Antibody replacements against Paraliobacillus thioredoxin

The target was thioredoxin from Paraliobacillus, a member of a family of small redox proteins. The site was a largely nonpolar patch formed by a protruding loop, a neighbouring helix and a second loop.

Target sequence: MVPIVKDNLPVADELGAMTFIHSPFCGTCHLARQILVKIEEEAGKNLFNEMNAALFPAFMQNKKIESVPCLFTISMNGEEQRIYSFEKMAQLSSALTHNG

The binder was an antibody Fv, made of a heavy variable domain (VH) and a light one (VL).

Starting design: VH: DVQLQESGPSLVKPSQTLSLTCSVTGDSITSNSWSWIRKFPGNRLEYMGYVYSSGETDYNPSLKSRISITRDTSKNQYYLDLNSVTTEDTATYYCANVGLDYWGQGTLVTVSA VL: DIVLTQSPATLSVTPGNSVSLSCRASQSKNSKLHWYQQKSHESPRLLIKAATTLVSGIPSRFSGSGSGTDFTLSINSVETEDFGMYFCQQTNFLWTTFGGGTKLEIK

This is the structural model for those sequences.
């Protein structure tokens, strides 16, 4: 995953961006990370950004992130989606491991 | 099992830097996130800050630019530096994981002339 | 941020009696509440996580209840080993804070 830091924060707002939002204060975020890392391994490339919510409170508020772990996505049409379910995160593997 | 142990001086003079080491065994320092907490003589606990598994840090605003938390992955240790101490920094200092389910034994640091 | 107010500050009890310790949060949104015990010269020990979940290895005489802003730690039939400090702690995905503590002491 590609880390989001202060200098590259706009990357998380780009069309097509998929950002794993996590926190050091989150007890289940390691499980979500395992799911997403497995998807990247199967795809053979980086697919996701990763963001520490605790360092970006304005982003959390502006994007209305209600809990972590969260996979925040922006479609190529600018549609925003917030995925909190491990099942939905795992279901991305078939869509994202396709070369495309 | 994860074990944490604080080490460092028990006495520090005002205006000096308080420097503590936490030695971690049973886990890699980069596989988890680590914090420093202190307990004042009146039993008040203060969460001082953390180093995330990525290496990123964040600190309690009350400590502002006086605090630094760093780590050495080759020694499996992380560190607290608290600059310009006063007698108000006298406390028992604990290292812990960010989830606060593994704690060191604590070390009393007295700031006195 | 979230302020945790614990009451009473000191609670005196005869062993064998039951007690309840209170923790009130200034906000309830997006946070989880945990309870810790700290005996003299020891590090804090996690007793209850997420308000109600008893940690493995903790005696069943400890229980947690409450939701929203009002939380209670209950100890049924206090034993001599239970005396010490009790702290509530909240965490959200941005930061963590502690309550001021309740000292449980022998009457």

Residues are numbered sequentially along each chain, not by an antibody convention. Binder residues carry a VH or VL label, and unlabelled residues belong to the target. All structures and binding effects described here were computed, and none was measured in a laboratory.

In the starting model, the target's Pro24 and Phe25 met residues from both chains. VH CDR-H2 lay along His22, Asn52 and Leu55, while VL CDR-L3 reached Ala53, Pro57, Met60, Ser67 and Val68. Each candidate was made from the best design so far, called the reference, and compared with it. The starting design was the first reference.

Candidate 1. The predicted binding call for VH p.Ser33Asp was a loss. The original serine, in CDR-H1, only grazed Pro24, and with aspartate the complex could not be modelled with confidence. A carboxylate beside a nonpolar proline ring may have lost water without finding a partner. The replacement was dropped.

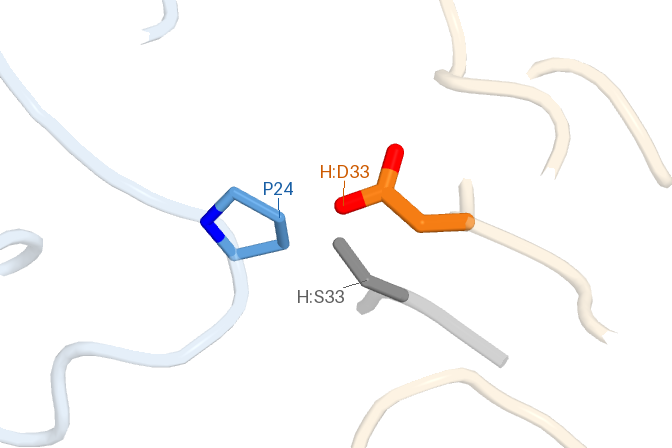
VH p.Ser33Asp is shown near the target's Pro24, with the old side chain gray, the new one orange and target residues blue. Throughout, dashed lines are the polar contacts of just the one model drawn; the text goes by what most predictions agree on, which may be fewer bonds.

Candidate 2. VL p.Leu94Ala, within CDR-L3, was predicted to disfavor binding. Leucine had rested against Pro57 in the target helix, whereas the alanine variant had no reliable placement. A lone methyl group was probably too short to cover that nonpolar surface, and the reference kept its leucine.

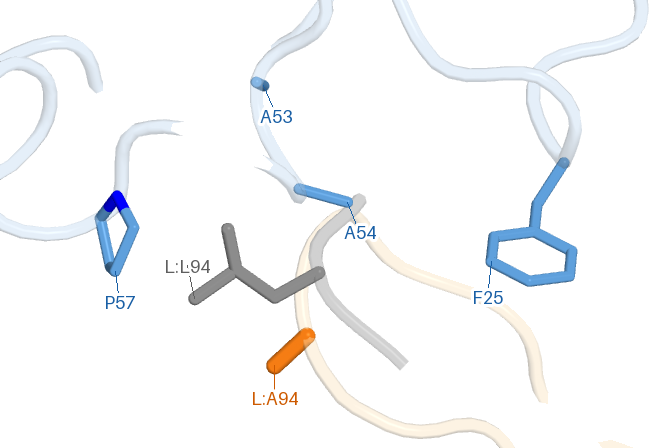
VL p.Leu94Ala is shown with the target's Phe25, Ala53, Ala54 and Pro57.

Candidate 3. Introducing VH p.Tyr50Trp + VL p.Leu94Val lowered the predicted affinity. VH Tyr50, in CDR-H2, had lain against Pro24 and Phe25, and VL Leu94 against Pro57. No dependable complex emerged for the pair. Tryptophan might have crowded the loop and valine might have fallen short of the helix, but this candidate could not separate the effects. Neither was kept.

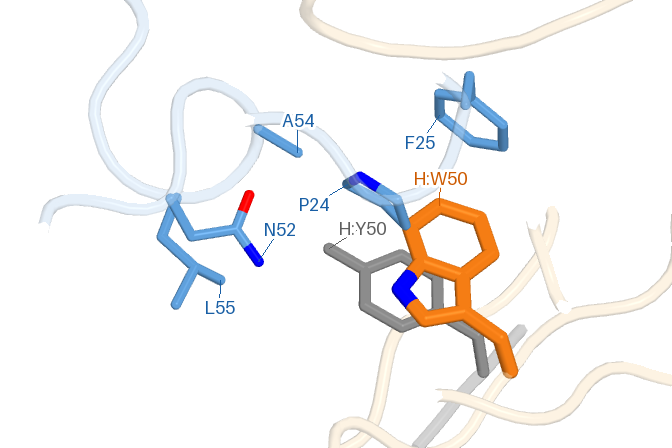
VH p.Tyr50Trp is shown with the target's Pro24, Phe25, Asn52, Ala54 and Leu55.

Candidate 4. The binder with VL p.Thr96Gly was expected to bind less avidly than the reference. This CDR-L3 threonine had been among the residues surrounding Phe25, and without it the binding arrangement became uncertain. Glycine removes the side chain and loosens the backbone, and either effect could have disturbed the pocket around the target's ring. Threonine stayed.

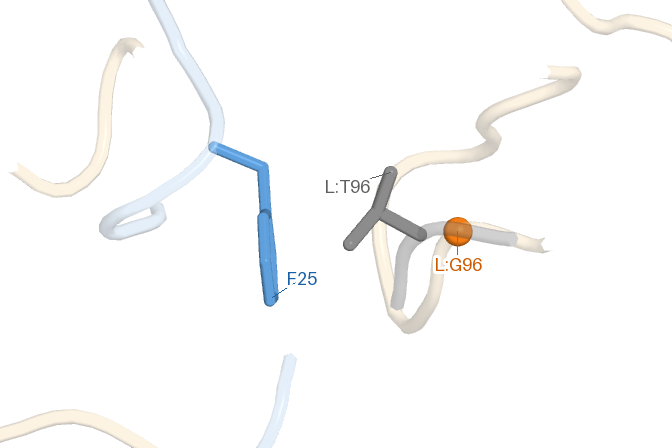
VL p.Thr96Gly is shown by the target's Phe25, with the variant laid onto the earlier design's pose.

Candidate 5. For VH p.Tyr50Met, the model indicated impaired binding. Tyrosine had covered Pro24 and Phe25, and methionine gave no trustworthy pose. Although hydrophobic, methionine is flexible and has neither a flat ring nor a hydroxyl, so nonpolar character alone seemed insufficient here. The reference was unchanged.

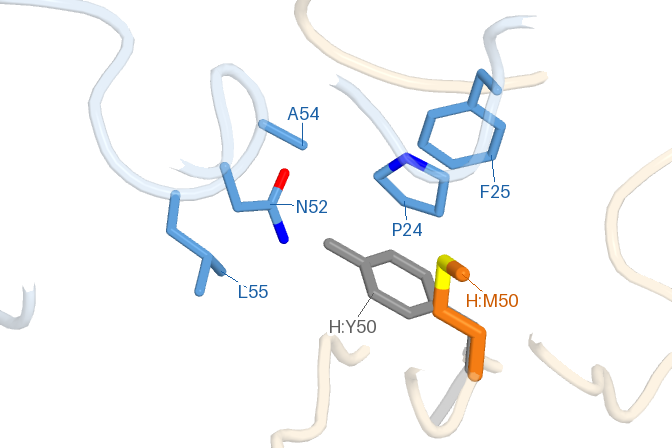
VH p.Tyr50Met, overlaid on the earlier design's pose, is shown with the target's Pro24, Phe25, Asn52, Ala54 and Leu55.

Candidate 6. Carrying VH p.Ser54Leu, the modelled complex appeared more stable than the reference. The CDR-H2 serine had made no lasting contact with the target, while leucine brushed His22, Arg33 and Glu50. Its longer side chain may have covered some of their carbon-rich surface at the edge of the site, although such light contacts only partly explained the gain. This candidate became the reference.

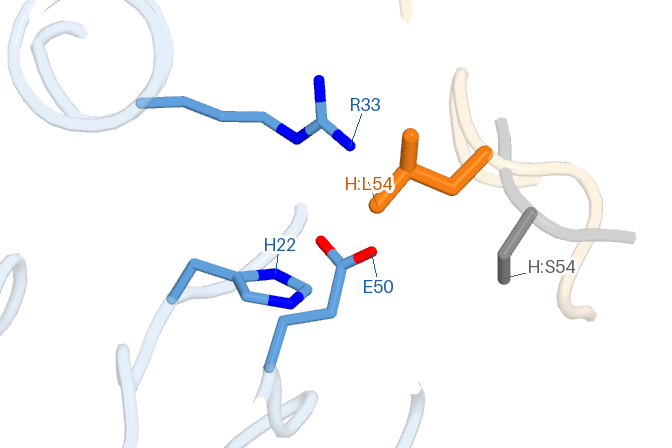
VH p.Ser54Leu is shown with the target's His22, Arg33 and Glu50.

Candidate 7. The computed binding call for VH p.Tyr50Asp was a large loss. Where tyrosine had packed against Pro24 and Phe25, aspartate left the model unable to settle on a complex. It offered much less surface and would have put a charge beside nonpolar rings, a likely reason for the poor result. It was discarded.

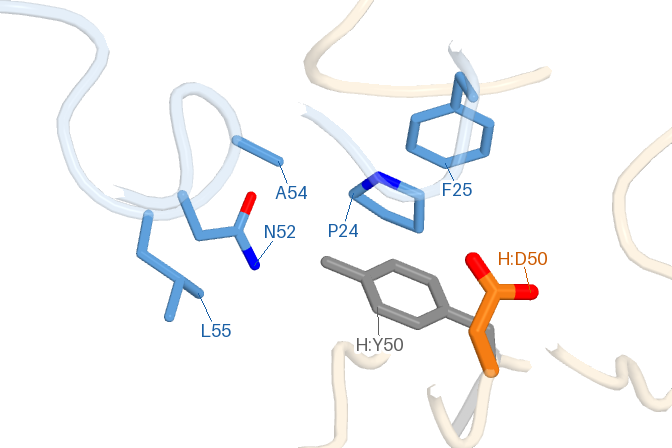
VH p.Tyr50Asp, placed on the earlier design's pose, is shown with the target's Pro24, Phe25, Asn52, Ala54 and Leu55.

Candidate 8. VL p.Asn30Lys + VL p.Asn92Phe had a roughly neutral influence on predicted binding. In CDR-L1, VL Asn30 had leaned on Glu66, and lysine formed a salt bridge with that glutamate. In CDR-L3, phenylalanine merely skimmed Phe25, as asparagine had. Exposed salt bridges often add little because water already satisfies both charges, though the two replacements could also have offset each other. Neither was carried forward.

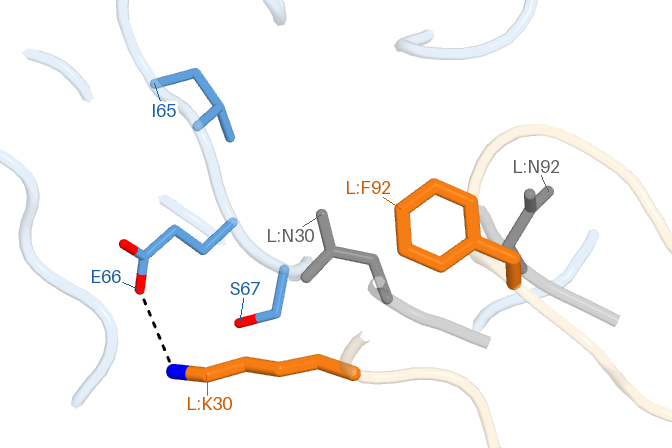
VL p.Asn30Lys + VL p.Asn92Phe is shown with the target's Ile65, Glu66 and Ser67.

Candidate 9. Introducing VH p.Tyr50Trp alone sharply lowered the predicted affinity. The tyrosine's packing on Pro24 and Phe25 gave way to an unreliable model. Tryptophan was thus unfavorable even without the valine that accompanied it in candidate 3. Its larger ring system may have fitted poorly, and it also lacked the tyrosine hydroxyl. The reference stood.

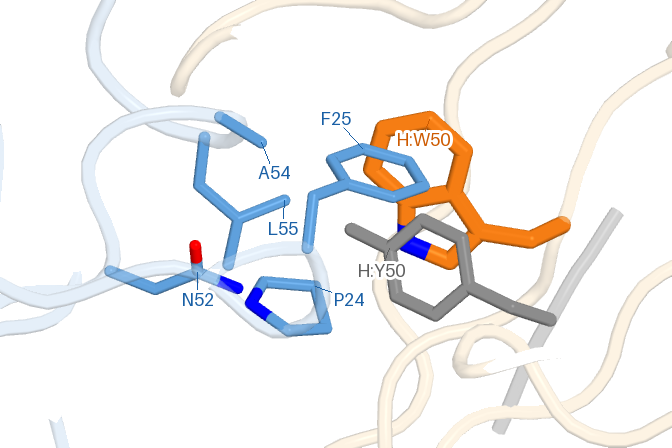
VH p.Tyr50Trp is shown among the target's Pro24, Phe25, Asn52, Ala54 and Leu55.

Candidate 10. The binder with VH p.Tyr50Phe was expected to bind far less avidly than the reference. Phenylalanine preserved the ring that had met Pro24 and Phe25, yet no convincing complex was found. Only the hydroxyl was missing, which suggested that this group mattered. The reference's packing contacts did not explain why. Tyrosine was retained.

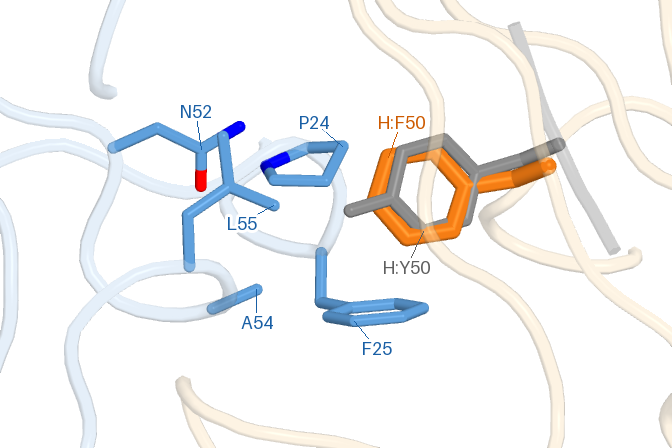
VH p.Tyr50Phe is shown with the target's Pro24, Phe25, Asn52, Ala54 and Leu55.

Candidate 11. For VH p.Tyr50Glu + VL p.Asn92Lys, the model indicated severely impaired binding. The tyrosine had covered Pro24 and Phe25, and the asparagine had lightly touched Phe25. The new binder could not be placed with confidence. Both replacements would have brought charges near a nonpolar ring. Earlier results made the loss of tyrosine a plausible cause, but the lysine's share was unknown. Both were set aside.

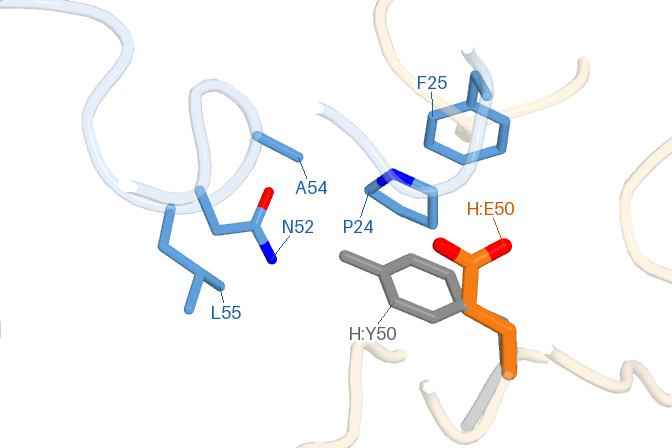
VH p.Tyr50Glu, superimposed on the earlier design's pose, is shown with the target's Pro24, Phe25, Asn52, Ala54 and Leu55.

Candidate 12. Carrying VH p.Tyr52Asp + VL p.Leu94Phe, the modelled complex appeared more stable than the reference. In CDR-H2, VH Tyr52 had hydrogen-bonded to His22 and the Ser23 backbone while packing on both, as well as on Pro24 and Asn52. Aspartate exchanged all this for a hydrogen bond to the target's Asn52. VL Leu94 had only loosely touched Phe25, Ala53, Ala54 and Pro57 in this reference, whereas phenylalanine packed against Ala53, Ala54, Pro57 and Met60. Nearby, VH Ser33 settled on Pro24, and VH Leu54 on Pro3 and Glu50. VH Glu56 lost a hydrogen bond to Asn52, and VL Phe93 lost its packing on Ala53 and Met60. A broad ring plausibly suited the nonpolar helix, but this comparison could credit neither replacement alone. Both entered the reference.

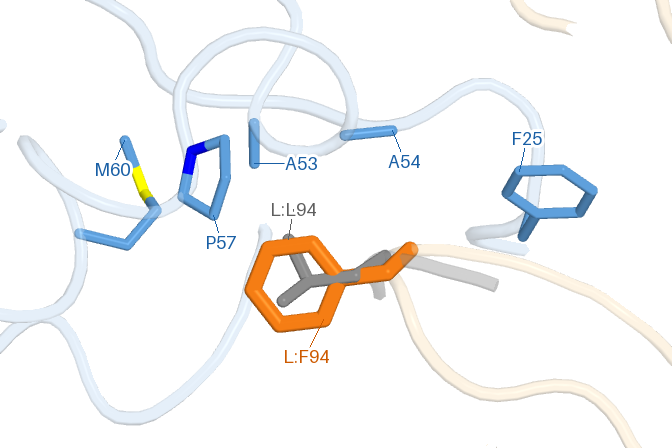
VL p.Leu94Phe is shown with the target's Phe25, Ala53, Ala54, Pro57 and Met60.

Candidate 13. The predicted binding call for VH p.Ser53Tyr was a gain. This CDR-H2 serine had had no regular partner on the target. Tyrosine packed on His22 and Arg33 and hydrogen-bonded to His22, Arg33 and Glu50. A long ring tipped by a group that can both donate and accept hydrogen bonds seemed well matched to this polar cluster. VH Ser33 lost its packing on Pro24, while VH Tyr50 gained a hydrogen bond to Asn52, suggesting one possible role for its hydroxyl. This became the reference.

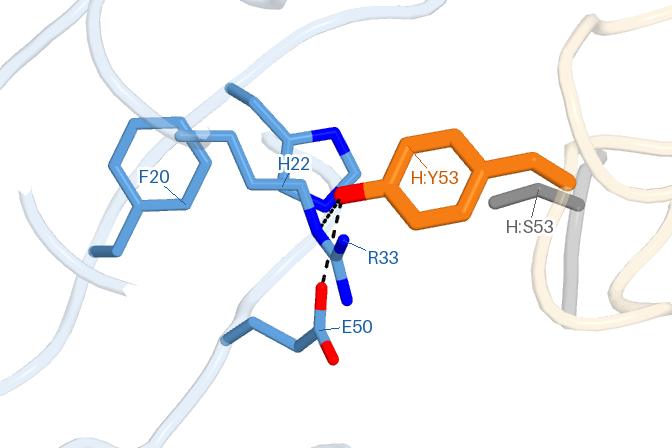
VH p.Ser53Tyr is shown with the target's Phe20, His22, Arg33 and Glu50.

Candidate 14. VL p.Phe94Leu, restoring the original CDR-L3 residue, was predicted to disfavor binding. Phenylalanine had spanned Ala53, Pro57 and Met60, but leucine packed only on Pro57. VL Phe93 regained Ala53, apparently without making up the difference. This reversal isolated a benefit of phenylalanine and, with the earlier alanine result, suggested that the helix rewarded broad nonpolar coverage. VL Phe94 stayed.

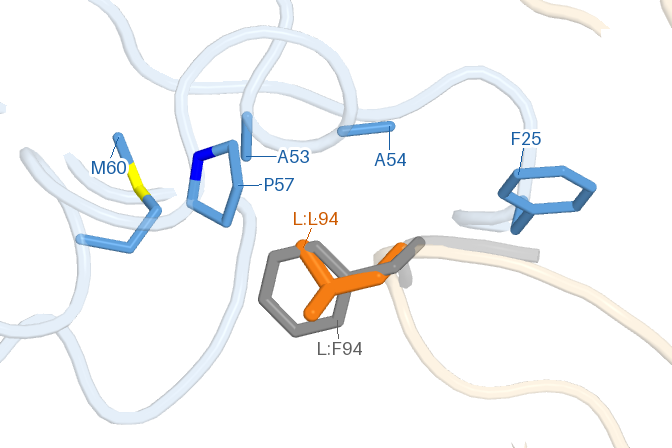
VL p.Phe94Leu is shown with the target's Phe25, Ala53, Ala54, Pro57 and Met60.

Candidate 15. Introducing VL p.Phe93Ile raised the predicted affinity. Both residues hydrogen-bonded to Ser23 through the CDR-L3 backbone and packed on Ser67 and Val68, but isoleucine also reached Met60. VL Trp95 recovered its packing on Phe25. The smaller, branched side chain may have fitted more easily beside the ring of VL Phe94. The replacement was kept.

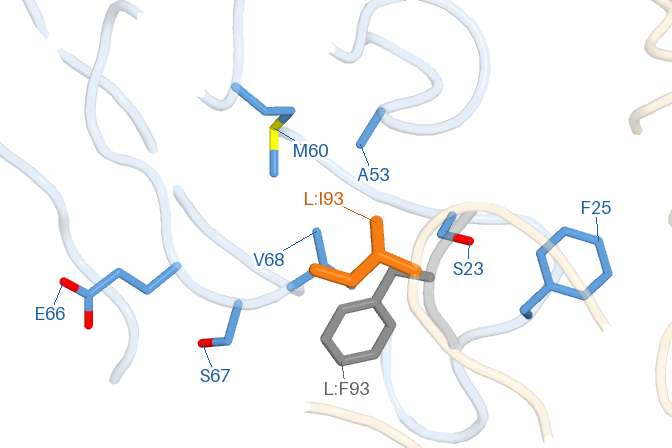
VL p.Phe93Ile is shown with the target's Ser23, Phe25, Ala53, Met60, Glu66, Ser67 and Val68.

Candidate 15 was the best design overall, with a confidently modelled interface and far better predicted binding than the start. It carried VH p.Tyr52Asp + VH p.Ser53Tyr + VH p.Ser54Leu + VL p.Phe93Ile + VL p.Leu94Phe.

Final design: VH: DVQLQESGPSLVKPSQTLSLTCSVTGDSITSNSWSWIRKFPGNRLEYMGYVDYLGETDYNPSLKSRISITRDTSKNQYYLDLNSVTTEDTATYYCANVGLDYWGQGTLVTVSA VL: DIVLTQSPATLSVTPGNSVSLSCRASQSKNSKLHWYQQKSHESPRLLIKAATTLVSGIPSRFSGSGSGTDFTLSINSVETEDFGMYFCQQTNIFWTTFGGGTKLEIK

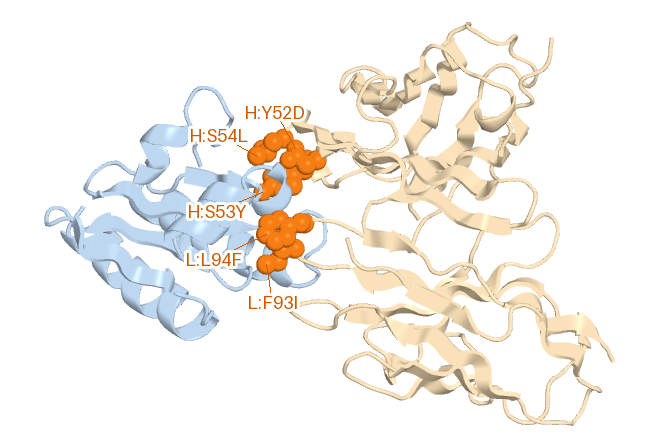
The whole final complex is shown with the target pale blue, the binder pale orange and side chains that differ from the start as orange spheres.

The predictions favored a binder that enclosed the target's Phe25 in uncharged side chains, supplied by VH Tyr47, VH Tyr50, VH Val98, VL Thr91, VL Trp95 and VL Thr96. VH 50 called specifically for tyrosine, with its ring on Pro24 and Phe25 and its hydroxyl available to Asn52. The helix from Ala53 to Met60 was best served by an aromatic ring at VL 94, alongside a branched aliphatic residue at VL 93 for Met60, Ser67 and Val68. The polar cluster of His22, Arg33 and Glu50 favored tyrosine at VH 53, with leucine at VH 54 covering Pro3 and Glu50. Aspartate at VH 52 was compatible with this arrangement, although its own contribution was never isolated.

The predictions argued against replacing VH Tyr50, even with another aromatic residue, and against shrinking VL 94, stripping the side chain from VL 96 or placing an acid at VH 33 beside Pro24. A salt bridge to Glu66 brought no evident benefit in the one pairing tried. The favored additions were side chains that reached uncovered target surface while preserving the packing around Pro24 and Phe25.